Reading a Binder Edit by Edit: A Minibinder Against a Bacterial ABC System Protein

The target is the middle component of a three component ABC system from Photobacterium, and the binder is a minibinder of 85 residues.

Target sequence: MKNEVKYKFPMSVIALNFVFQHTGKISLSKSILIYPFISNNELLNILSRKGNETPSLEKLIINSASCFSNFDERYKESLSMTINAIQYLYQMNYINIDNGYIYLLKEIKYTKDMGKKLDKINKASKNISNILNEPVEKLYLNLKVTI

Starting design: GLEAIEKIASDNGDKYFLKALLLIAAKLGGKDKKEVEEIIKLAESGNEKEALEKAKEKALEIIKKLIKQPMEQMKPIEELVKMIQ

This is the structural model for those sequences.
């Protein structure tokens, strides 16, 4: 949490790449939902635990409601940074964007000098990708993202 | 608000991203905010095709604004890792 304020952009770039490694193909509308899952430390801890696969977004919200009460606020606060992180990945040839979908081109591998938070994000990335498999309409409705 | 744009957008894969870019434009204030308000008024007055066209144009403008700043000085990933410590 403390380091997030200073270096949110580099962390967001790497975090998106970690999640894209499991999604492969993902719509732009879904990609901008990623950062709010990792910006809450308790939610990240839940998503990073081994053997604790999230069965559905609805169950996750019911069991961890306090982590989601301000999800929309976290979404709106991170939106510009997330778009800039996507642009970085595109310009540096880590992703391609075609017809509203992101395709992974190059993986960023976790290394220990990235620190403990990115270790947790890497461990959570498959669970986050599985949540994002739900239809986009359900994601926005259940997460209460208002635009 | 932006709900009027949602009603006229046809592609579910794009409509949330389009709305997000218009949200950024509105938060920038000034001319960008006034243009988003005009687009909403067009949508609400039944000028749906024109409103959608202007919304897409504004969204593209915002993408270009975001890309134009720092692209010339983009650091390689190894430098970003150093910033995280």
């Amino acid at each position: 949490m403390k380091n997030e304020v200073k270096y949110k952009f580099p962390m967001s770039v790497i975090a998106l790449n970690f999640v894209f490694q499991h999604t492969g193909k993902i719509s732009l509308s879904k990609s901008i939902l990623i950062y709010p899952f990792i910006s809450n430390n308790e939610l990240l801890n839940i998503l990073s635990r081994k053997g604790n696969e999230t069965p559905s977004l609805e169950k996750l919200i019911i069991n961890s409601a306090s982590c989601f009460s301000n999800f929309d606020e976290r979404y709106k606060e991170s939106l510009s940074m997330t778009i800039n992180a996507i642009q970085y990945l595109y310009q540096m040839n880590y992703i391609n964007i075609d017809n509203g979908y992101i395709y992974l081109l190059k993986e960023i591998k976790y290394t220990k000098d990235m620190g403990k938070k990115l270790d947790k994000i890497n461990k959570a990335s498959k669970n986050i990708s599985n949540i994002l498999n739900e239809p986009v309409e359900k994601l926005y409705l259940n997460l209460k993202v208002t635009i | 608000g932006l709900e009027a744009i949602e009603k006229i957008a046809s592609d579910n894969g794009d409509k949330y991203f389009l709305k997000a870019l218009l949200l950024i434009a509105a938060k920038l204030g000034g001319k960008d905010k006034k243009e988003v308000e005009e687009i909403i008024k067009l949508a609400e007055s039944g000028n749906e095709k024109e409103a959608l066209e202007k919304a897409k144009e504004k969204a593209l403008e915002i993408i270009k604004k975001l890309i134009k700043q720092p692209m010339e000085q983009m650091k390689p990933i190894e430098e970003l890792v150093k910033m995280i410590q």

Every structure and every effect on binding described here is computed, not measured: a structure prediction model places the two chains together, and its scoring of the interface decides how each edit fares.

The first round makes four edits to the starting design, which serves as the best design so far: Y16L/F17R/K75V/I77L. Predicted affinity decreases sharply, and none of the four is kept. On the binder's second helix, Tyr16 lies against the target's Ser29, Val136 and Tyr140, while Phe17 fills a greasy patch of Leu28, Ile32 and Ile83 and its backbone hydrogen-bonds to Ser29. Lys75, in a loop, and Ile77, on the sixth helix, each make a backbone hydrogen bond to the target's Tyr88, and Ile77 also touches Tyr94 and Ile108. The variant's pose is too uncertain to show new contacts. A charged arginine in Phe17's greasy patch probably hurts, but the round cannot separate the four.

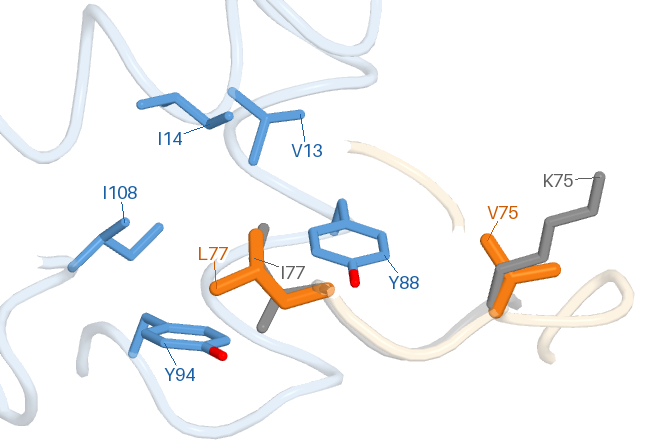
I77L and K75V in close-up, with the old side chains in gray, the new ones in orange and target residues such as Tyr88, Tyr94 and Ile108 in blue. The close-ups each come from a single predicted structure, whose polar contacts are dashed; the text goes by what most predictions agree on, which may be fewer bonds.

The second round returns to the starting design and tries N12E/K19V/I77F/Q85A. The predicted effect is negative, so the best design so far stands. Before the edits, the binder's Asn12 has no lasting contact, Lys19 rests on the target's Ile147, and Gln85 only grazes Tyr7 and Asp113. Ile77 has the most to lose, and phenylalanine is bulkier there, which may strain the fit against Tyr94 and Ile108. The model places the variant too loosely to confirm this.

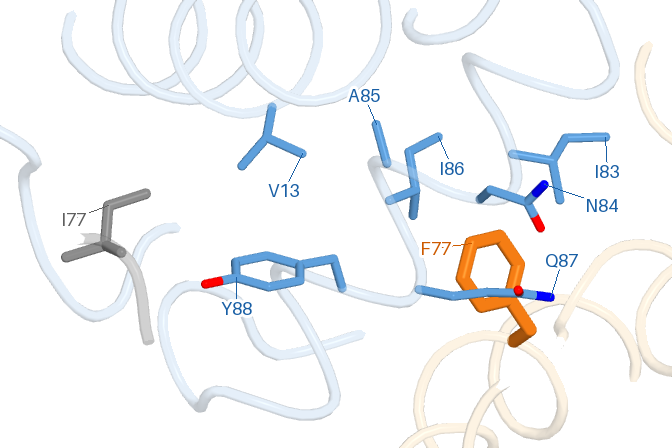
I77F, with the variant laid onto the earlier design's pose, near the target's Val13, Ile83 and Tyr88.

Next comes a pair, D14P/M71Q. The modelled interaction gets weaker, and both edits are dropped. Asp14, in the loop before the second helix, lightly touches the target's Ser29 and Gly100; Met71, on the fifth helix, packs against Gln91. Proline is rigid and lacks aspartate's charge, while glutamine is more polar than methionine. Either change could matter, and with no dependable pose the two cannot be told apart.

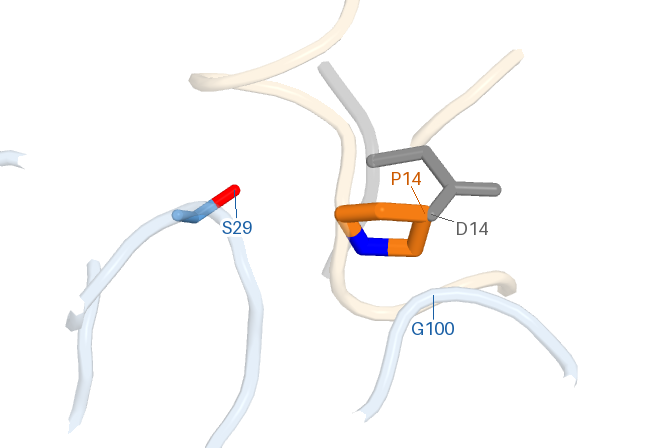
D14P beside the target's Ser29 and Gly100.

One edit is then tested alone: Y16L. The modelled interaction becomes much weaker, and tyrosine stays. Here the loss belongs to a single position. Tyr16 sits among the target's Ser29, Val136 and Tyr140, a mix of polar and greasy neighbours. Leucine is greasy but has neither the ring nor the hydroxyl, which is a likely reason for the drop, although the leucine's own contacts cannot be read with confidence.

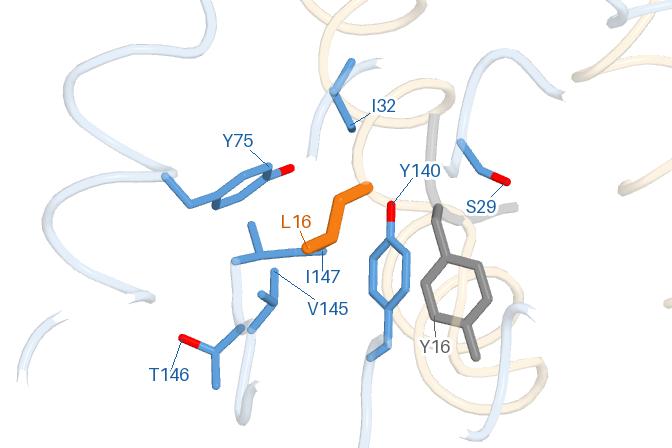
Y16L near the target's Ser29, Tyr140 and Ile147.

Another single edit follows on the best design so far, still the starting one: I63M. Predicted affinity is essentially unchanged, and the edit is not carried forward. Ile63, on the fourth helix, makes a backbone hydrogen bond to the target's Gln87, and the model no longer shows a lasting contact once methionine is in place. Both side chains are greasy and similar in size, so a mild effect is plausible; the missing bond seems to cost little.

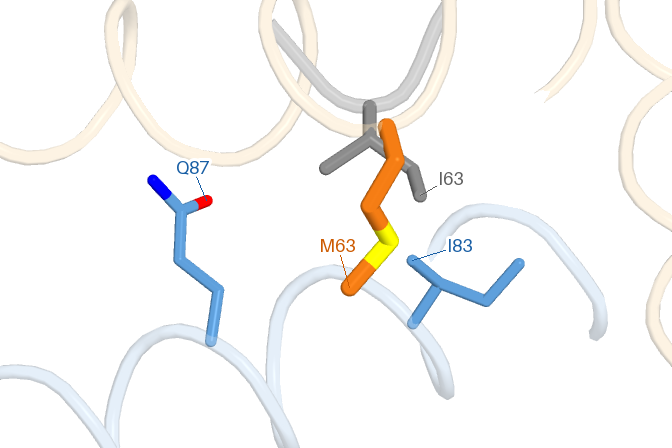
I63M near the target's Ile83 and Gln87.

The next round pairs L80A/Q85E. The predicted effect is negative, and the best design so far keeps Leu80 and Gln85. Leu80, on the sixth helix, packs against the target's Val13 and Tyr88, whereas Gln85 merely brushes Tyr7 and Asp113. Alanine is much smaller and probably leaves the Val13 and Tyr88 surface poorly covered. Glutamate also brings a negative charge towards Asp113, so the blame may be shared.

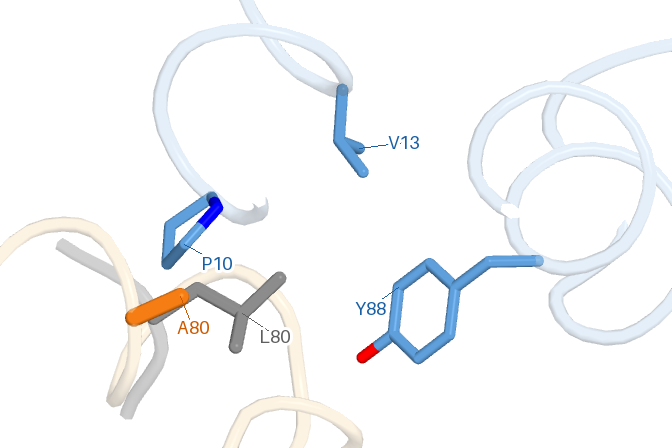
L80A near the target's Pro10, Val13 and Tyr88.

Four edits along the second helix come together: F17H/L21S/L23Y/I24L. Predicted affinity falls steeply, and all four are discarded. In the best design so far, Phe17 packs on the target's Leu28, Ile32 and Ile83, Leu21 grazes Ile83, Leu23 lies on Lys76 and Ile24 on Leu79. Histidine and serine are more polar than the residues they replace, which suits these greasy neighbours less well. That is an inference, since the variant has no trustworthy pose.

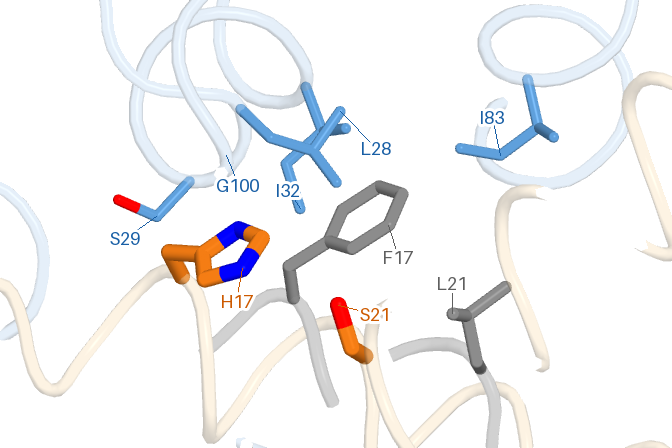
F17H and L21S near the target's Leu28, Ile32 and Ile83.

Two aromatic swaps join two other changes in Y16F/F17Y/K75I/L80A. The modelled interaction is far weaker, and nothing is carried forward. Y16F removes a hydroxyl near the target's Ser29, and F17Y adds one beside Leu28, Ile32 and Ile83. K75I changes a loop residue whose backbone bonds to Tyr88, and L80A trims the side chain facing Val13 and Tyr88. The shrinkage at position 80 may contribute, but the round does not say which edit does the damage.

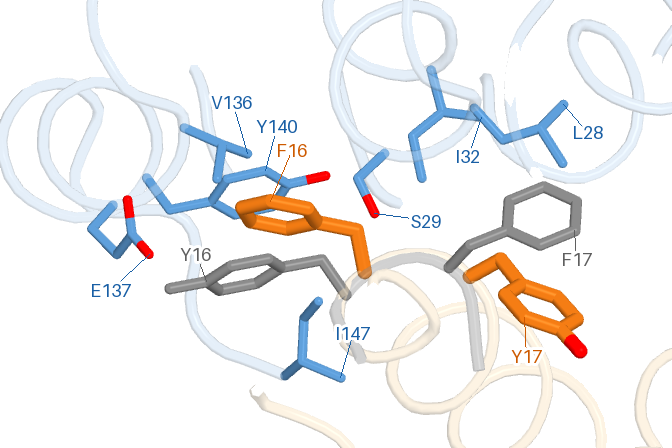
Y16F and F17Y, with the variant laid onto the earlier design's pose, near the target's Ser29, Ile32 and Tyr140.

The following round tests L2H/P76A. The predicted effect is strongly negative, and the best design so far is unchanged. Leu2, on the first helix, packs against the target's Ile147, while Pro76, in the loop leading into the sixth helix, has only slight contact with Tyr88 and Met92. Histidine is more polar than leucine and probably a poorer partner for Ile147. Alanine for proline may also alter the loop, so the cause stays open.

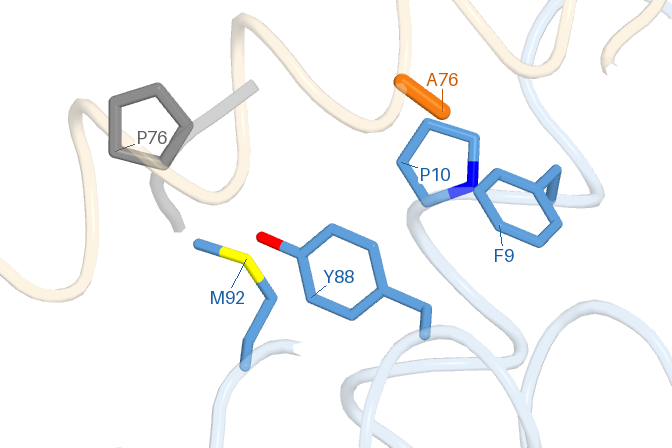
P76A, with the variant laid onto the earlier design's pose, near the target's Phe9, Tyr88 and Met92.

Position 16 is edited again, with a change on the fifth helix: Y16S/M74E. Predicted affinity drops by a large margin, and both edits are rejected. Tyr16 covers the target's Ser29, Val136 and Tyr140; serine keeps a hydroxyl but loses the ring and most of the bulk. Met74 packs on Tyr88 and Met92, where a charged glutamate is likely to be unwelcome. Either loss could weigh heavily.

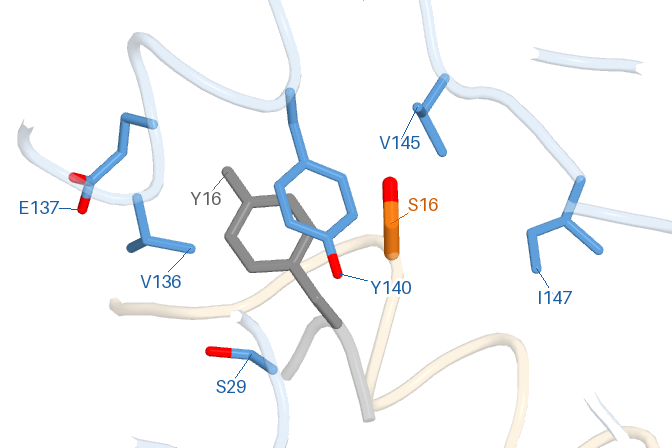
Y16S near the target's Ser29, Val136 and Tyr140.

A single edit on the second helix comes next: F17Y. Predicted affinity increases, and the edit is kept, giving a new best design so far. Tyr17 holds every contact Phe17 had: the packing on the target's Leu28, Ile32 and Ile83, and the backbone hydrogen bond to Ser29. Nearby, the binder's Gly13 gains backbone hydrogen bonds with Leu28 and Ser29, and Asp14 now packs on Gly100. Leu2 and Ile63 lose contacts with Ile147 and Gln87. The gains around the loop may outweigh those losses.

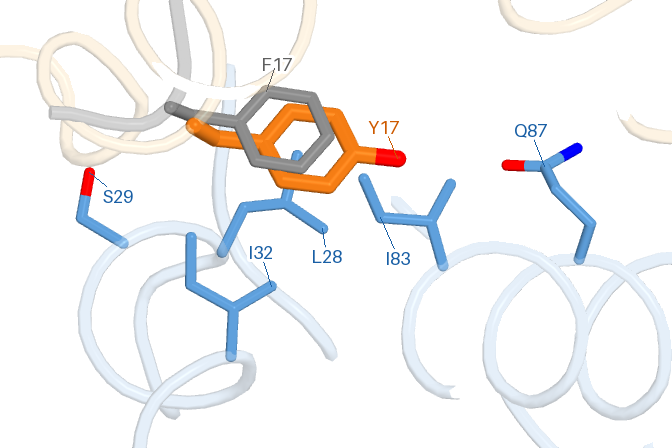
F17Y near the target's Leu28, Ser29, Ile32 and Ile83.

With Tyr17 in place, the next round tries A20V/I84L. The modelled interaction gets much weaker, and neither edit is kept. Ala20, on the second helix, packs on the target's Leu79; Ile84, on the sixth, touches Tyr7, Pro10 and Leu118. Both new residues are greasy, so polarity is not the issue. Valine's extra bulk or leucine's different shape may disturb a close fit, but the variant's pose is too unsure to tell.

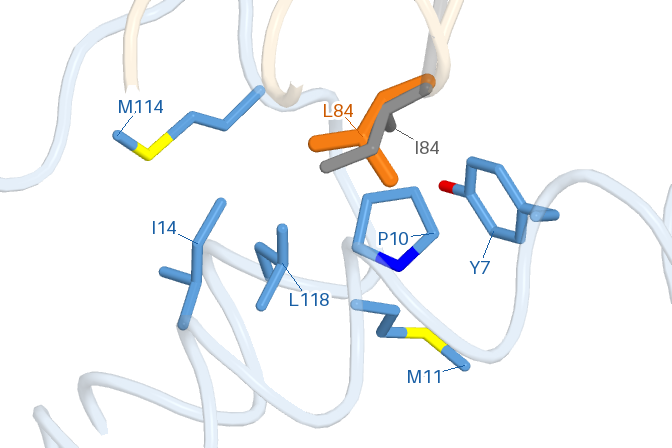
I84L near the target's Tyr7, Pro10 and Leu118.

Four scattered edits follow: D11E/L66F/E72K/Q85M. The predicted effect is strongly negative, and all are dropped. Asp11 already sits near the target's Glu137, a like charge that glutamate preserves. Leu66 packs on Ile83, where phenylalanine is larger. Glu72 lightly touches Lys6, and lysine there would set two positive charges near each other, a plausible cost. Gln85 has no lasting contact. The effects cannot be separated.

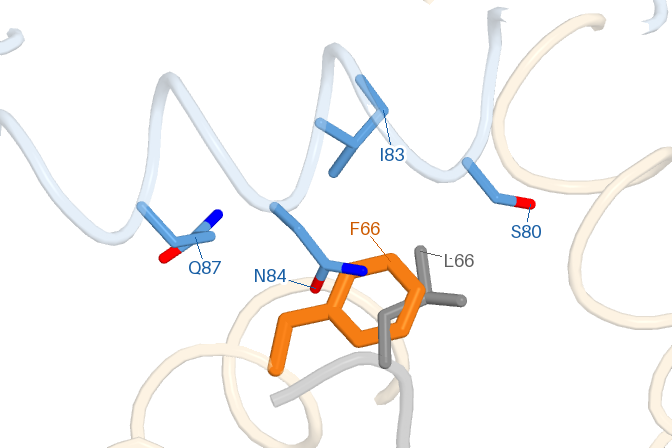
L66F near the target's Ile83 and Gln87.

The next pair is A20N/L80I. Predicted affinity decreases greatly, and the best design so far still carries Ala20 and Leu80. Asparagine is larger and more polar than the alanine that rests on the target's Leu79, which probably makes it a poor match. Isoleucine is as greasy as the leucine that meets Val13 and Tyr88, but differently shaped. The share of each is unknown.

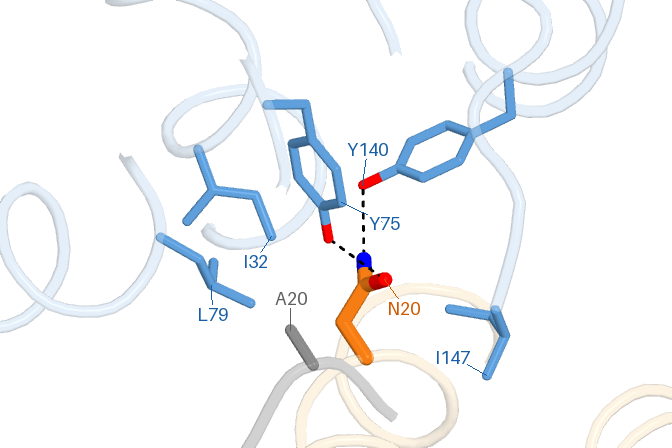
A20N near the target's Ile32, Leu79 and Tyr140.

One edit is made on the fifth helix: E72I. The modelled interaction weakens severely, and glutamate is retained. Glu72 only brushes the target's Lys6, but its negative charge is suited to that lysine, and isoleucine has no lasting contact. Farther off, Gly13 loses its backbone hydrogen bonds with Leu28 and Ser29, and Asp14 its packing on Gly100, while Asn12 gains a hydrogen bond to Glu137. Why an edit at position 72 goes with changes in that loop is not explained by the contacts.

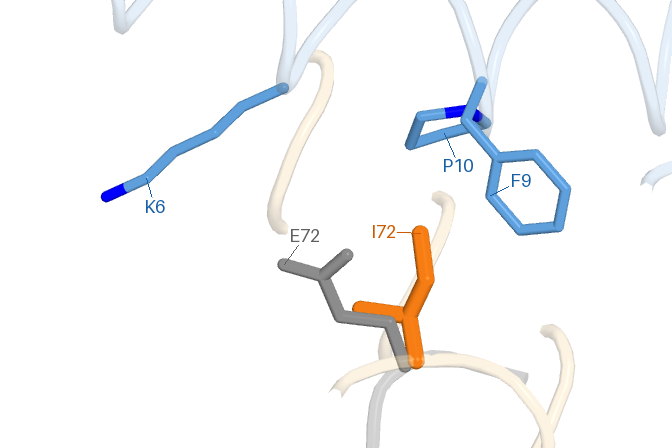
E72I near the target's Lys6, Phe9 and Pro10.

Four edits are then made at once: L23F/I63M/I67M/M74Q. The predicted effect is positive, and the whole set is carried forward. Phe23 packs firmly on the target's Lys76 and Ile147, which Leu23 only grazed; its larger ring is a likely help. Met67 keeps its packing on Gln87, Met63 touches the same residue more lightly than Ile63 did, and Gln74 gives up weak contacts with Tyr88, Gln91 and Met92. Glu72 now packs on Phe9 and Gln73 on Asn84. The credit belongs to the group.

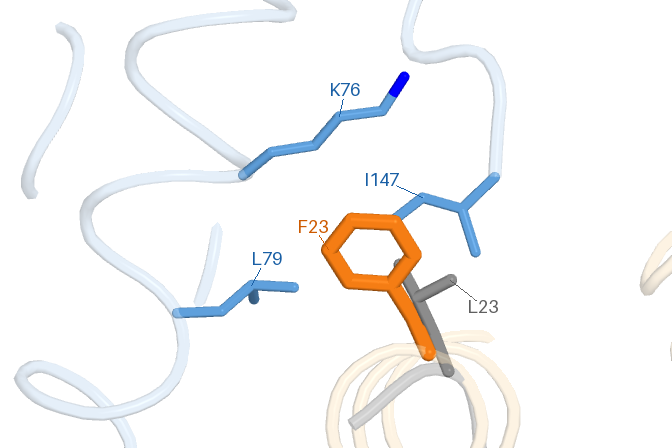
L23F near the target's Lys76, Leu79 and Ile147.

Two greasy swaps are tested on this new best: L2M/L80I. The modelled interaction gets weaker, and both are refused. Met2 loses the slight touch Leu2 had on the target's Ile147. Ile80 still packs on Pro10 and Tyr88 but no longer on Val13, perhaps because its shape differs. The binder's Lys15 also loses a salt bridge with Glu137, and Tyr16 a backbone hydrogen bond to Ser29.

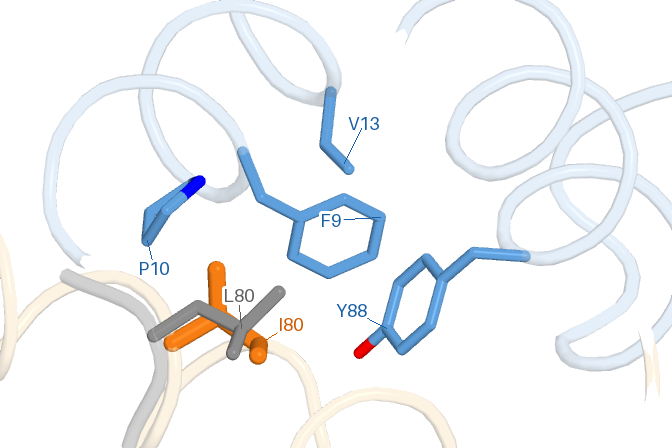
L80I near the target's Pro10, Val13 and Tyr88.

The next round makes K75M/M83L. Predicted affinity increases, and both edits join the best design so far. Met75 keeps the backbone hydrogen bond to the target's Tyr88, as expected of a bond that does not use the side chain. Leu83 stays packed on Pro10, one greasy residue replacing another, and neighbouring Leu80 gains contact with Phe9. That extra greasy contact may help, though the two edits are not separated.

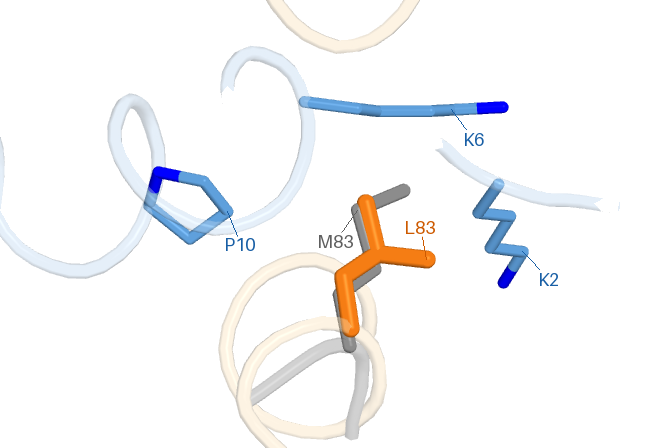
M83L near the target's Lys2, Lys6 and Pro10.

A loop residue is edited alone: S10E. The predicted effect is negative, and serine remains. Neither residue has a lasting contact with the target. The one recorded change, Asp11 no longer sitting close to the like-charged Glu137, would if anything be expected to help, so the contacts do not explain the result.

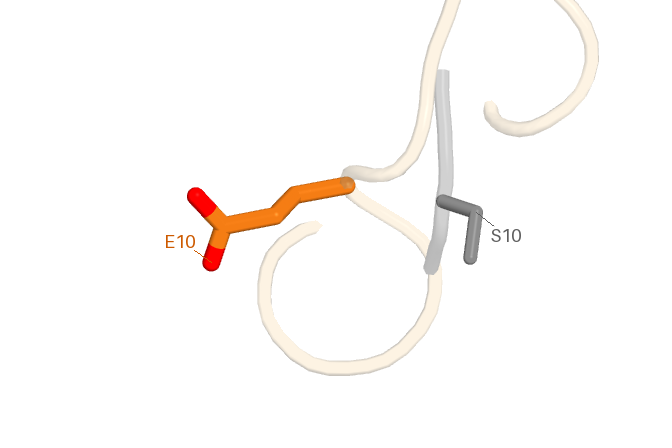
S10E, with no target residue close enough to be drawn.

The overall best is therefore the design from the K75M/M83L round, which carries F17Y/L23F/I63M/I67M/M74Q/K75M/M83L and has a far higher predicted affinity than the starting design.

Final design: GLEAIEKIASDNGDKYYLKALLFIAAKLGGKDKKEVEEIIKLAESGNEKEALEKAKEKALEIMKKLMKQPMEQQMPIEELVKLIQ

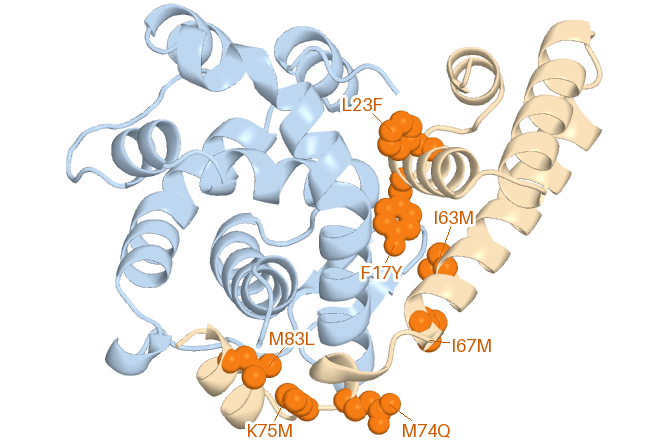
The whole final complex, with the target in pale blue, the binder in pale orange and the side chains that differ from the start as orange spheres.

What does this target want from a binder? On the second helix, the predictions favor tyrosine at 16, against Ser29, Val136 and Tyr140: leucine fails there alone, and phenylalanine and serine fail in company. They favor tyrosine at 17 too, where a ring meets Leu28, Ile32 and Ile83; it gains alone, though it also appears in one losing group. A small alanine at 20 looks safest beside Leu79, and phenylalanine at 23 belongs to a winning set. On the sixth helix, leucine at 80 suits the greasy surface of Phe9, Pro10, Val13 and Tyr88, since alanine and isoleucine appear only in losing groups. Isoleucine at 77 and 84 is best left alone, with the same doubt. Methionine at 75 and leucine at 83 gain as a pair. Glutamate at 72, near Lys6 and Phe9, should stay, as isoleucine alone is very costly there. The things to avoid are charged or strongly polar side chains facing the greasy patches, shrinking the large residues that cover them, and assuming that a residue with little contact, such as Ser10 or Glu72, is free to change.